# Fitting a nanobody to RNA polymerase subunit omega

One lysine on the target sits in mixed company. The starting nanobody meets it with a leucine, a methionine and an oppositely charged aspartate, and also places a lysine of its own nearby. The target is the omega subunit of DNA-directed RNA polymerase from Verrucomicrobiota, and the binder is a 117-residue nanobody (VHH).

Target sequence: MNTRYIEEAAKVVTNKQQLVNMVSKRVRELNAGSRPMVETDLSMGLADVALAEIAAGKLGTDVFPVNEGEEVQIA

Starting binder sequence: EVQLVESGGGLVQPGGSLTLSCAASGFTGRILLTAWYRQAPGKKRELVAFILSSDSTDYMDSVKGRFTISRDNAKNSVYLQMNSLRAEDTAVYYCAALLGGGGGFSWGQGTLVTVSS

Predicted structure:
Amino acid sequence: MNTRYIEEAAKVVTNKQQLVNMVSKRVRELNAGSRPMVETDLSMGLADVALAEIAAGKLGTDVFPVNEGEEVQIA
Amino acid sequence: EVQLVESGGGLVQPGGSLTLSCAASGFTGRILLTAWYRQAPGKKRELVAFILSSDSTDYMDSVKGRFTISRDNAKNSVYLQMNSLRAEDTAVYYCAALLGGGGGFSWGQGTLVTVSS
């Protein structure tokens, strides 16, 4: 099952930089133990899971303003 | 940890081509996504293209059809093929890798691309 998670998530979050920022934050949450909000399988990395959650409308956008500096921060 | 080293930047005439390379070393199995960003003088850093570990890719509209991102897993490298270069493509290009361990992005030092007659 080859799902195009980027294409589906981009229909929900059309700003590609915001999309990447949302994926980055969600990966951090999933790695810290948050439960996935979509069905997952062994072919999915955490970035795929985050994108699938965005595509399903499970993630809010309040914490990722469209213009959040246009840079991806590193920890 | 992952270390990223960009290469391939240089001076090129409008209409020309360059291939940028991003070589990853260290704990590369945790890379979920590799992206190219660029920062032009006086401008904010902007996303150019990215590739997931599943090989899915996407691009900013301004570079679609001209730039291609690809990966060679045997070399732990990601490439950005840049064709039909324009003066507005002049920037420092950065490679960034999103890590699955929760540490966020790891960044390279950048490689300068200058498009000028």

All structures and binding outcomes here are computed predictions rather than laboratory measurements. Numbering is sequential along each chain and follows no antibody scheme.

That target lysine is Lys16, and its salt-bridge partner is binder Asp58 in CDR2, the second of three binding loops. Nearby, binder Phe50, Leu52 and Ser56 gather around target Ile6, while CDR3 lies along the target helix bearing Val20, Ser24 and Asn31. Each trial makes substitutions in the parent sequence, meaning the best binder so far. Residues belong to the binder unless marked as the target's.

## Trial 1: Leu32 to Ile, Thr57 to Pro

Leu32 in CDR1 rests against target Val27 and Ala47, and Thr57 in CDR2 grazes target Ile6. With these substitutions, the binder likely ranks below the parent sequence.

No reliable bound arrangement emerges. Proline may distort the backbone beside Asp58, but its effect cannot be separated from that of isoleucine.

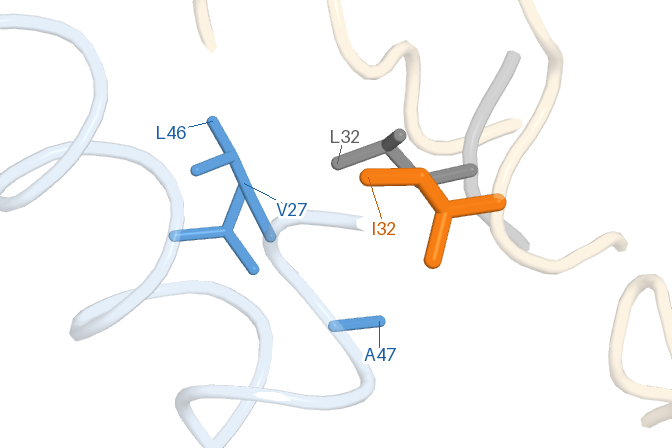
Leu32 to Ile near target Val27, Leu46 and Ala47, with the old side chain gray, the new one orange and target residues blue. Throughout, dashed lines are the polar contacts of just the one model drawn; the text goes by what most predictions agree on, which may be fewer bonds.

## Trial 2: Leu32 to Glu, Gly100 to Arg

A charged side chain replaces the leucine lying on target Val27 and Ala47, and another replaces Gly100 in CDR3, which only brushes target Asn31 and Leu46. This binder is predicted to engage the target more tightly, and it becomes the parent sequence.

The binder shifts. Glu32 meets target Gly45 and Leu46 and hydrogen bonds to the latter's backbone, while Arg100 packs against the same leucine. Backbone hydrogen bonds also link Tyr59 to target Lys16 and Leu99 to target Asn31, and Leu98 reaches target Val27. A carboxylate suits exposed backbone NH groups, and arginine's long stem can cover a leucine, so either substitution could contribute.

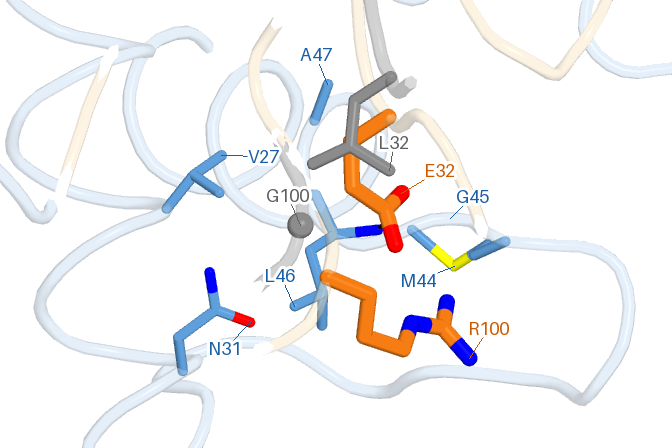
Leu32 to Glu and Gly100 to Arg near target Asn31, Gly45, Leu46 and Ala47.

## Trial 3: Phe50 to Ser, Gly104 to Glu

Phe50 spans target Ile6 and Val20, while Gly104 in CDR3 skims target Arg28. With serine and glutamate installed, the binder is expected to prove far inferior.

Ser50 hardly reaches target Ile6, and Glu104 only grazes target Ser24. The shifted binder gains hydrogen bonds elsewhere but loses packing from Ser56 and framework Leu47. Those bonds probably cannot replace a ring covering two hydrophobic side chains.

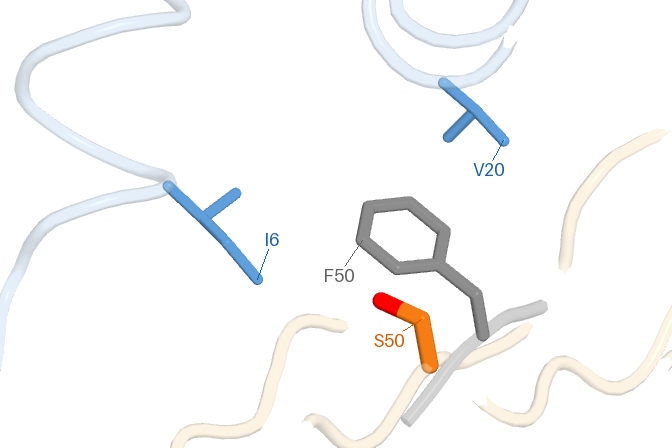
Phe50 to Ser beside target Ile6 and Val20.

## Trial 4: Glu32 to Thr, Phe50 to Tyr, Leu99 to His

Glu32 bonds to the backbone of target Leu46, Phe50 covers target Ile6 and Val20, and Leu99 has a backbone bond to target Asn31. With all three replaced, predicted binding weakens sharply.

The variant cannot be placed with confidence. Threonine may be too short to reach the target backbone, and tyrosine's hydroxyl may sit poorly among nonpolar neighbours.

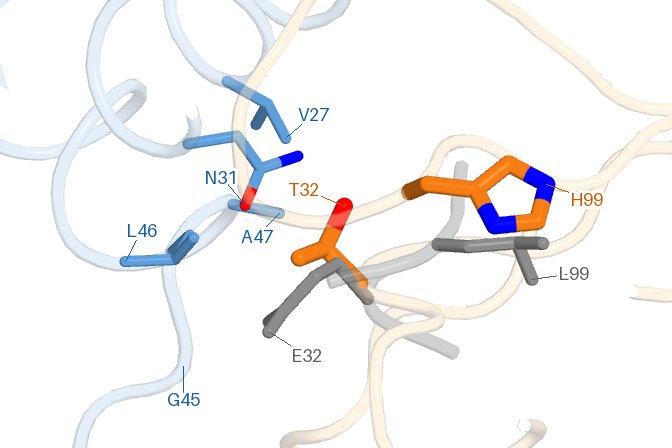
Glu32 to Thr and Leu99 to His, overlaid on the parent complex near target Val27, Asn31 and Leu46.

## Trial 5: Phe50 to Val, Ser54 to Arg, Leu99 to Arg

Ser54 in CDR2 hydrogen bonds to target Asn2 and Asp48. It changes along with the ring on target Ile6 and Val20 and the leucine bonded to target Asn31. The prediction for this entry is a regression from the parent sequence.

Arg54 bonds to target Ser43 instead, while Val50 and Arg99 make only glancing contact. Leu52 and Ser56 both lose their packing on target Ile6, suggesting that the whole cluster loosens.

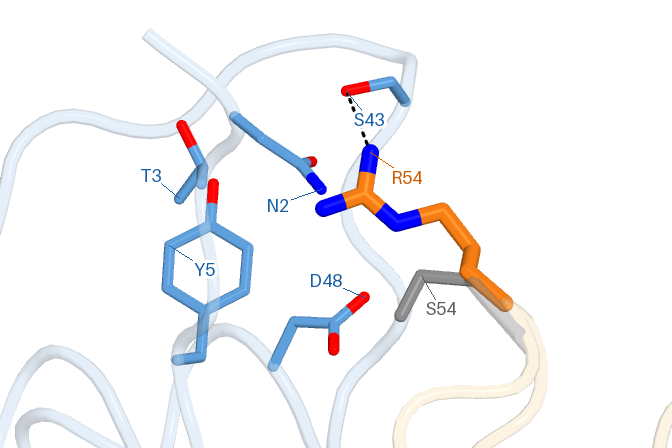
Ser54 to Arg near target Asn2, Ser43 and Asp48.

## Trial 6: Glu32 to Gly, Leu99 to Phe

Glu32 lies against target Gly45 and Leu46, and Leu99 reaches target Asn31 through its backbone. The modelled interaction between the target and this variant suffers greatly.

There is no dependable complex to inspect. Glycine removes the hydrogen-bonding side chain altogether, a plausible cost, though the added ring may also matter.

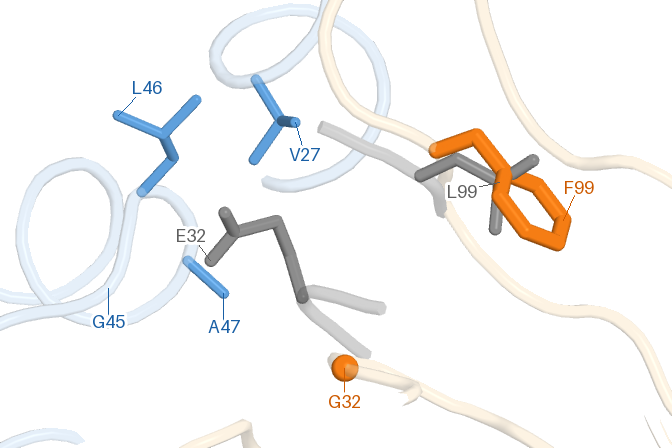
Glu32 to Gly and Leu99 to Phe, overlaid on the parent complex near target Val27, Gly45 and Leu46.

## Trial 7: Glu32 to Trp, Leu52 to Trp, Asp58 to Phe

Glu32 holds the backbone of target Leu46, Leu52 touches target Ile6 and Leu51, and Asp58 pairs with target Lys16. With aromatics in their places, the binder likely ranks far below the parent sequence.

Its position on the target is unresolved. Phenylalanine cannot form the salt bridge, and two tryptophans may overcrowd the interface.

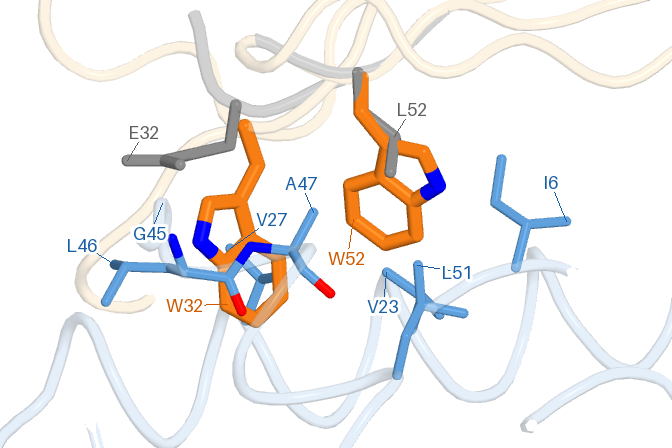
Glu32 to Trp and Leu52 to Trp, overlaid on the parent complex near target Ile6, Leu46 and Leu51.

## Trial 8: Leu33 to Val, Phe50 to Lys, Phe105 to Tyr

Leu33 in CDR1 lightly touches target Val23 and Ala47. Phe50 covers target Ile6 and Val20, and Phe105 in CDR3 covers target Val20 and Ser24. The binder bearing these substitutions is predicted to engage much less tightly.

No convincing docking results. Lysine's charge on a hydrophobic patch is a natural suspect, although the trial does not isolate it.

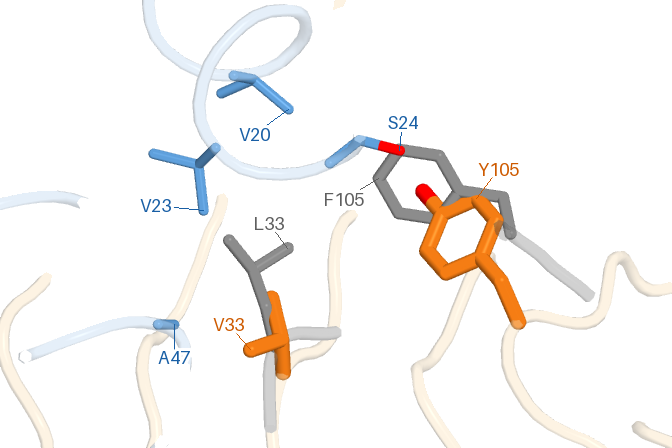
Phe105 to Tyr and Leu33 to Val, overlaid on the parent complex near target Val20, Val23 and Ser24.

## Trial 9: Leu52 to Lys, Ser56 to Thr

Both original residues lean on target Ile6, and Leu52 also meets target Leu51. With lysine and threonine installed, the binder is expected to prove much poorer.

The new contacts are uncertain. Lysine may be costly to bury between these nonpolar groups, and threonine's extra methyl could add crowding.

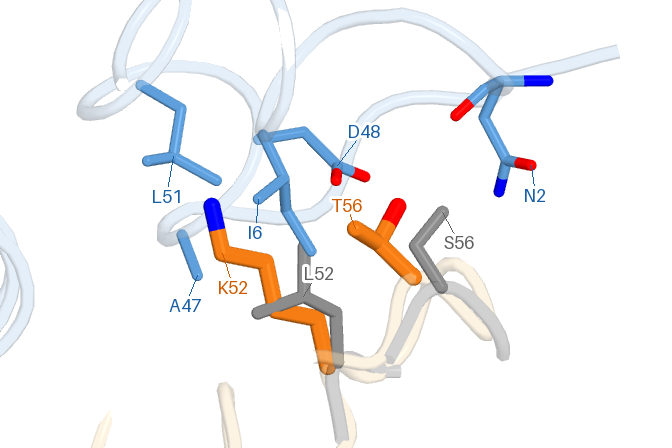
Leu52 to Lys and Ser56 to Thr, overlaid on the parent complex near target Ile6, Asp48 and Leu51.

## Trial 10: Glu32 to Leu, Arg100 to Glu

Glu32 and Arg100 both contact target Leu46. With the first returned to leucine and the second reversed in charge, computed binding weakens.

Leu32 still touches target Leu46, but its side chain cannot hydrogen bond, and Glu100 merely brushes target Asn31. Nonpolar contact from position 32 alone seems a poor exchange for the pair's combined hold.

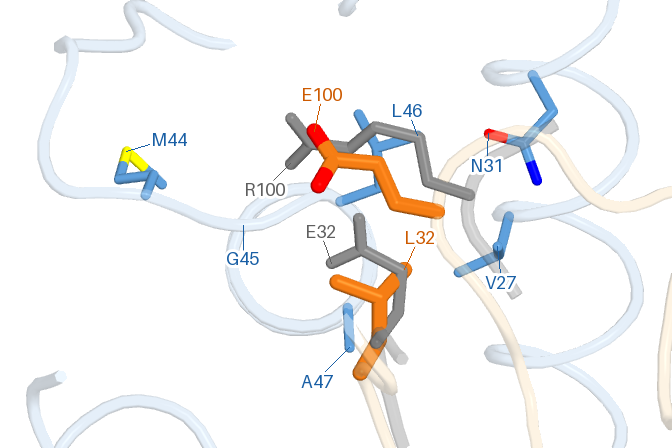
Glu32 to Leu and Arg100 to Glu near target Asn31, Gly45 and Leu46.

## Trial 11: Glu32 to Ile, Gly103 to Pro

Glu32 bonds to target Leu46, and the backbone of Gly103 in CDR3 bonds to target Arg28. This entry is a predicted step back from the parent sequence.

The binder moves, leaving Ile32 on target Ala47 and Pro103 skimming target Val27, Arg28 and Asn31. Both original hydrogen bonds disappear, as does the one from Tyr59 to target Lys16, which may account for the decline.

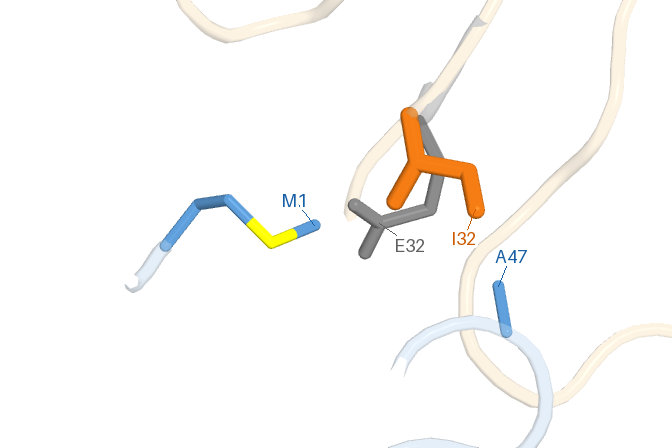
Glu32 to Ile near target Met1 and Ala47, with the parent binder overlaid on the new pose.

## Trial 12: Leu33 to Trp, Gly101 to Thr

Leu33 scarcely reaches target Val23 and Ala47, while Gly101 in CDR3 makes a backbone bond to target Asn31. The predicted interaction with this variant suffers.

Trp33 does pack against target Val20 and Val23. However, positions 99 and 101 lose their bonds to target Asn31, Tyr59 loses its bond to target Lys16, and Leu52 leaves target Leu51. Filling one space apparently disturbs the fit elsewhere.

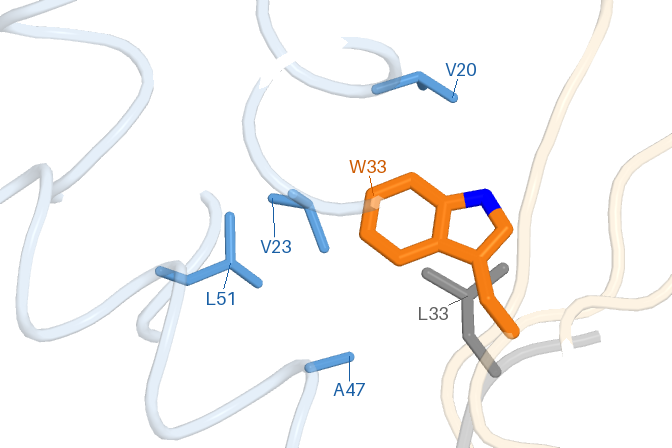
Leu33 to Trp near target Val20, Val23, Ala47 and Leu51.

## Trial 13: Leu33 to Val, Leu52 to Tyr, Leu99 to Val

Leu33 grazes target Val23 and Ala47, Leu52 sits on target Ile6 and Leu51, and Leu99 bonds to target Asn31. With these three leucines replaced, the binder likely ranks far below the parent sequence.

No trustworthy arrangement is found. Tyrosine may be too bulky at position 52, as tryptophan may be, but neither is tested alone.

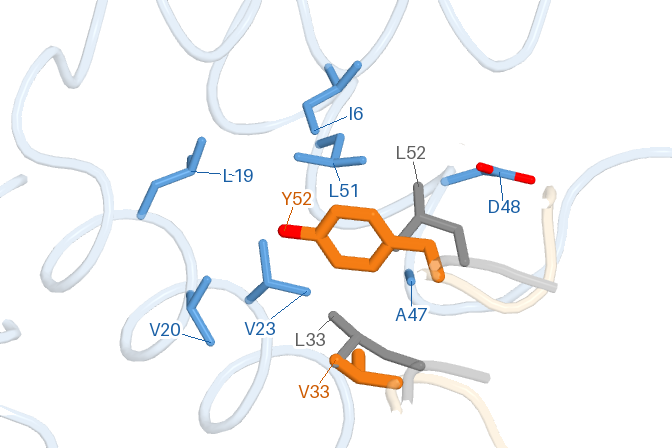
Leu52 to Tyr and Leu33 to Val near target Ile6, Val23, Ala47 and Leu51.

## Trial 14: Ser54 to Arg, Phe105 to Tyr

Ser54 bonds to target Asn2 and Asp48, and Phe105 rests on target Val20 and Ser24. The binder bearing arginine and tyrosine is modelled to engage less tightly than the parent sequence.

Arg54 switches to target Ser43, and Tyr105 keeps only the packing on target Ser24. Leu52 also slips off target Leu51, so the new polar contacts may not repay the lost hydrophobic ones.

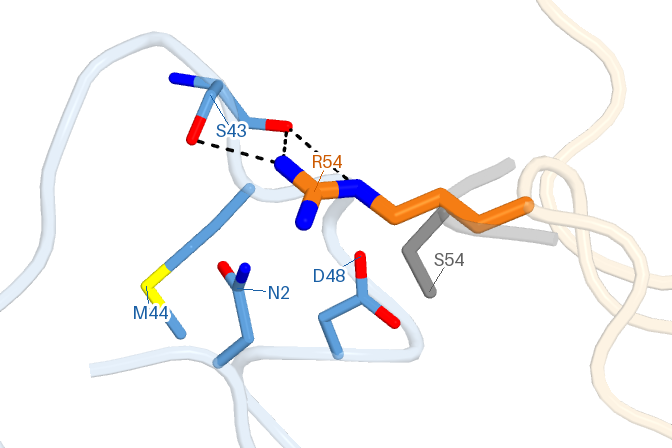
Ser54 to Arg near target Asn2, Ser43, Met44 and Asp48.

## Trial 15: Leu52 to Ile, Leu98 to Asp

Leu52 contacts target Ile6 and Leu51, while Leu98 in CDR3 lies across target Val23, Ser24 and Val27. With both substitutions installed, the binder is expected to prove about equivalent, and the parent sequence is retained.

Ile52 keeps both partners and adds target Ala47. Asp98 gives up target Val23 but stays against the other two and hydrogen bonds to the serine. That hydroxyl partner may be what makes a charge tolerable here.

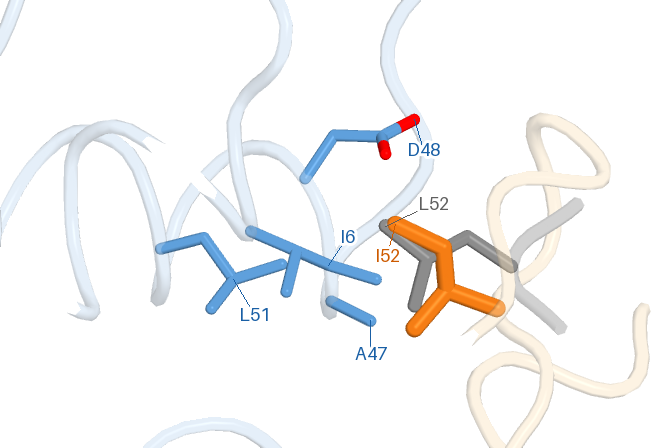
Leu52 to Ile near target Ile6, Ala47 and Leu51.

## Trial 16: Leu33 to Phe, Thr57 to Ile

Both original contacts are faint: Leu33 with target Val23 and Ala47, and Thr57 with target Ile6. With the larger side chains, predicted binding weakens.

Phe33 reaches target Val20 and Val23, while Ile57 remains peripheral. As with tryptophan at position 33, Leu52 loses target Leu51, hinting that a ring here competes with neighbouring packing.

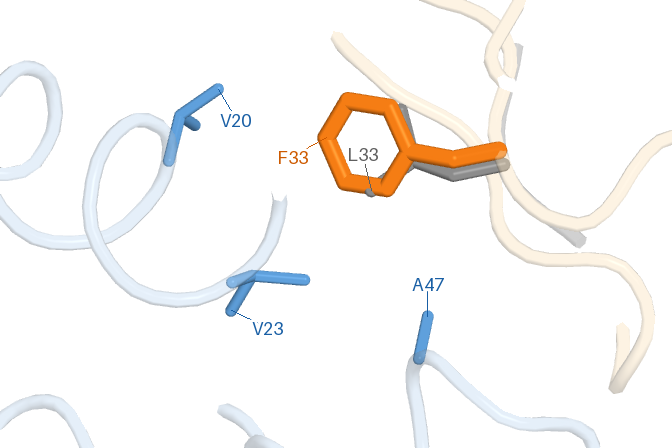
Leu33 to Phe near target Val20, Val23 and Ala47.

## Trial 17: Gly29 to Ser, Asp55 to Gly, Leu99 to Ala

Gly29 in CDR1 and Asp55 in CDR2 have no lasting target contact, and Leu99 has its backbone bond to target Asn31. This entry is a predicted improvement and becomes the parent sequence.

None of the new residues touches the target consistently. Glu32 adds a bond to the backbone of target Ala47 and framework Tyr37 meets target Val72, while CDR3 loses backbone bonds to target Asn31 and Leu47 leaves target Val20. These mixed changes do not clearly explain the gain, which may come from altered loop shape.

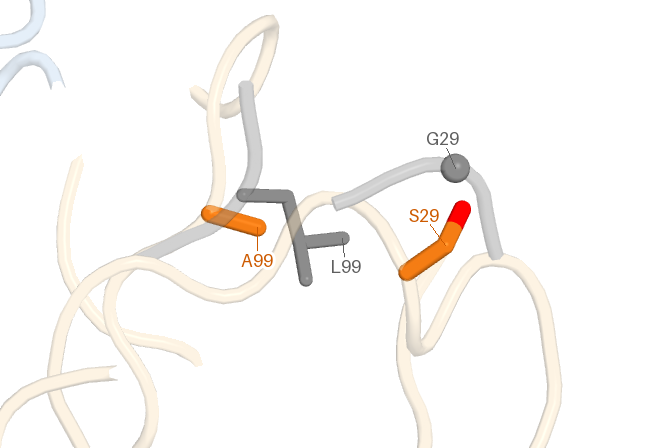
Leu99 to Ala and Gly29 to Ser, with no target residue close enough to draw.

## Trial 18: Glu32 to Met, Ser54 to Tyr, Gly103 to Trp

Glu32 now bonds to the backbone of target Leu46 and Ala47. Ser54 only brushes target Asn2 and Asp48, and Gly103 skims target Arg28. The computed interaction with this variant suffers badly.

The binder finds no well-defined placement. Methionine cannot reproduce the carboxylate's hydrogen bonds, and the two rings may be hard to accommodate.

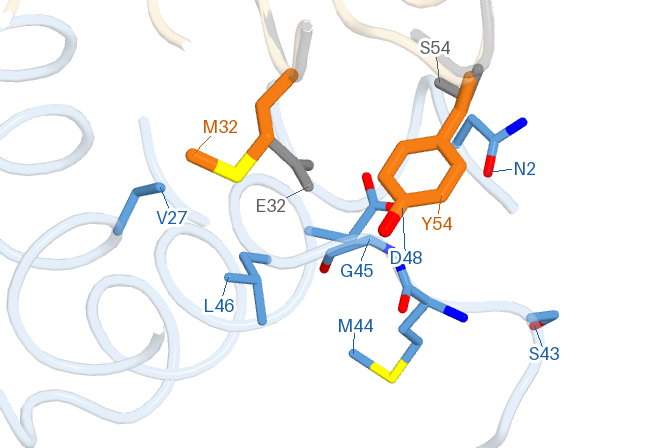
Glu32 to Met and Ser54 to Tyr, overlaid on the parent complex near target Asn2, Leu46 and Asp48.

## Trial 19: Phe50 to Gly, Leu52 to Ile, Leu98 to Glu

Phe50 and Leu52 together cover target Ile6, Val20 and Leu51, and Leu98 covers target Val23, Ser24 and Val27. With these substitutions, the binder likely ranks far below the parent sequence.

Its contacts cannot be read reliably. Since trial 15 tolerates Ile52 alongside an acidic residue at 98, losing the Phe50 ring is the likeliest cause, though glutamate need not behave like aspartate.

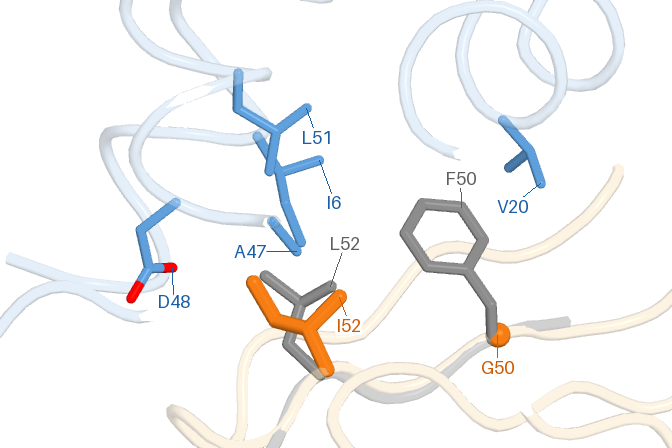
Leu52 to Ile and Phe50 to Gly, overlaid on the parent complex near target Ile6, Val20 and Leu51.

## The resulting design

The best design overall comes from trial 17. It carries Leu32 to Glu and Gly100 to Arg, followed by Gly29 to Ser, Asp55 to Gly and Leu99 to Ala. It is predicted to bind far better than the starting design, with moderate confidence in the modelled interface.

Final binder sequence: EVQLVESGGGLVQPGGSLTLSCAASGFTSRIELTAWYRQAPGKKRELVAFILSSGSTDYMDSVKGRFTISRDNAKNSVYLQMNSLRAEDTAVYYCAALARGGGGFSWGQGTLVTVSS

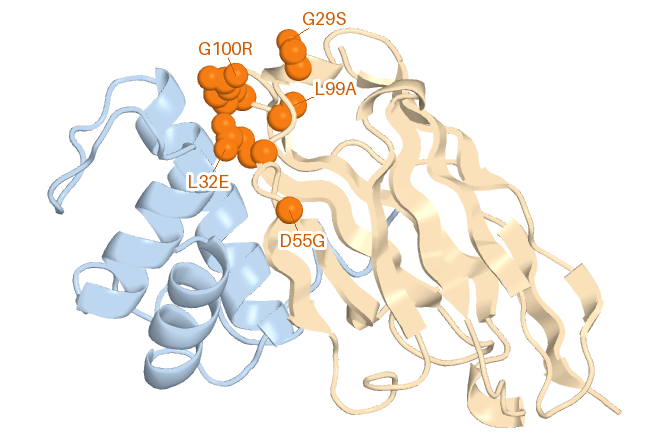
The whole final complex, with the target pale blue, the binder pale orange and side chains that differ from the start as orange spheres.

## What this target wants from a binder

Every trial combines substitutions, so preferences at single positions are inferences. The predictions favor a hydrophobic centre, with Phe50 over target Ile6 and Val20 and leucine or isoleucine at 52 against target Ile6 and Leu51. Beside it they favor Glu32, bonded to the backbone of target Leu46 and Ala47, with Arg100 packing alongside. Every variant that replaces Phe50 or Glu32 ranks lower.

Phe105 and Leu98 cover the target helix from Val20 to Val27, although aspartate at 98 is tolerated together with Ile52. Asp58 supplies the salt bridge to target Lys16. Framework Leu47 and Met60 flank that lysine, and Tyr37 and Trp107 meet target Val72, but these framework positions go untested.

The predictions disfavor variants with small or polar residues at 50, lysine or large aromatics at 52, rings at 33, or bulky replacements for Ser54. They favor keeping the hydrophobic centre snug and the glutamate on the target backbone over adding contacts that disturb either.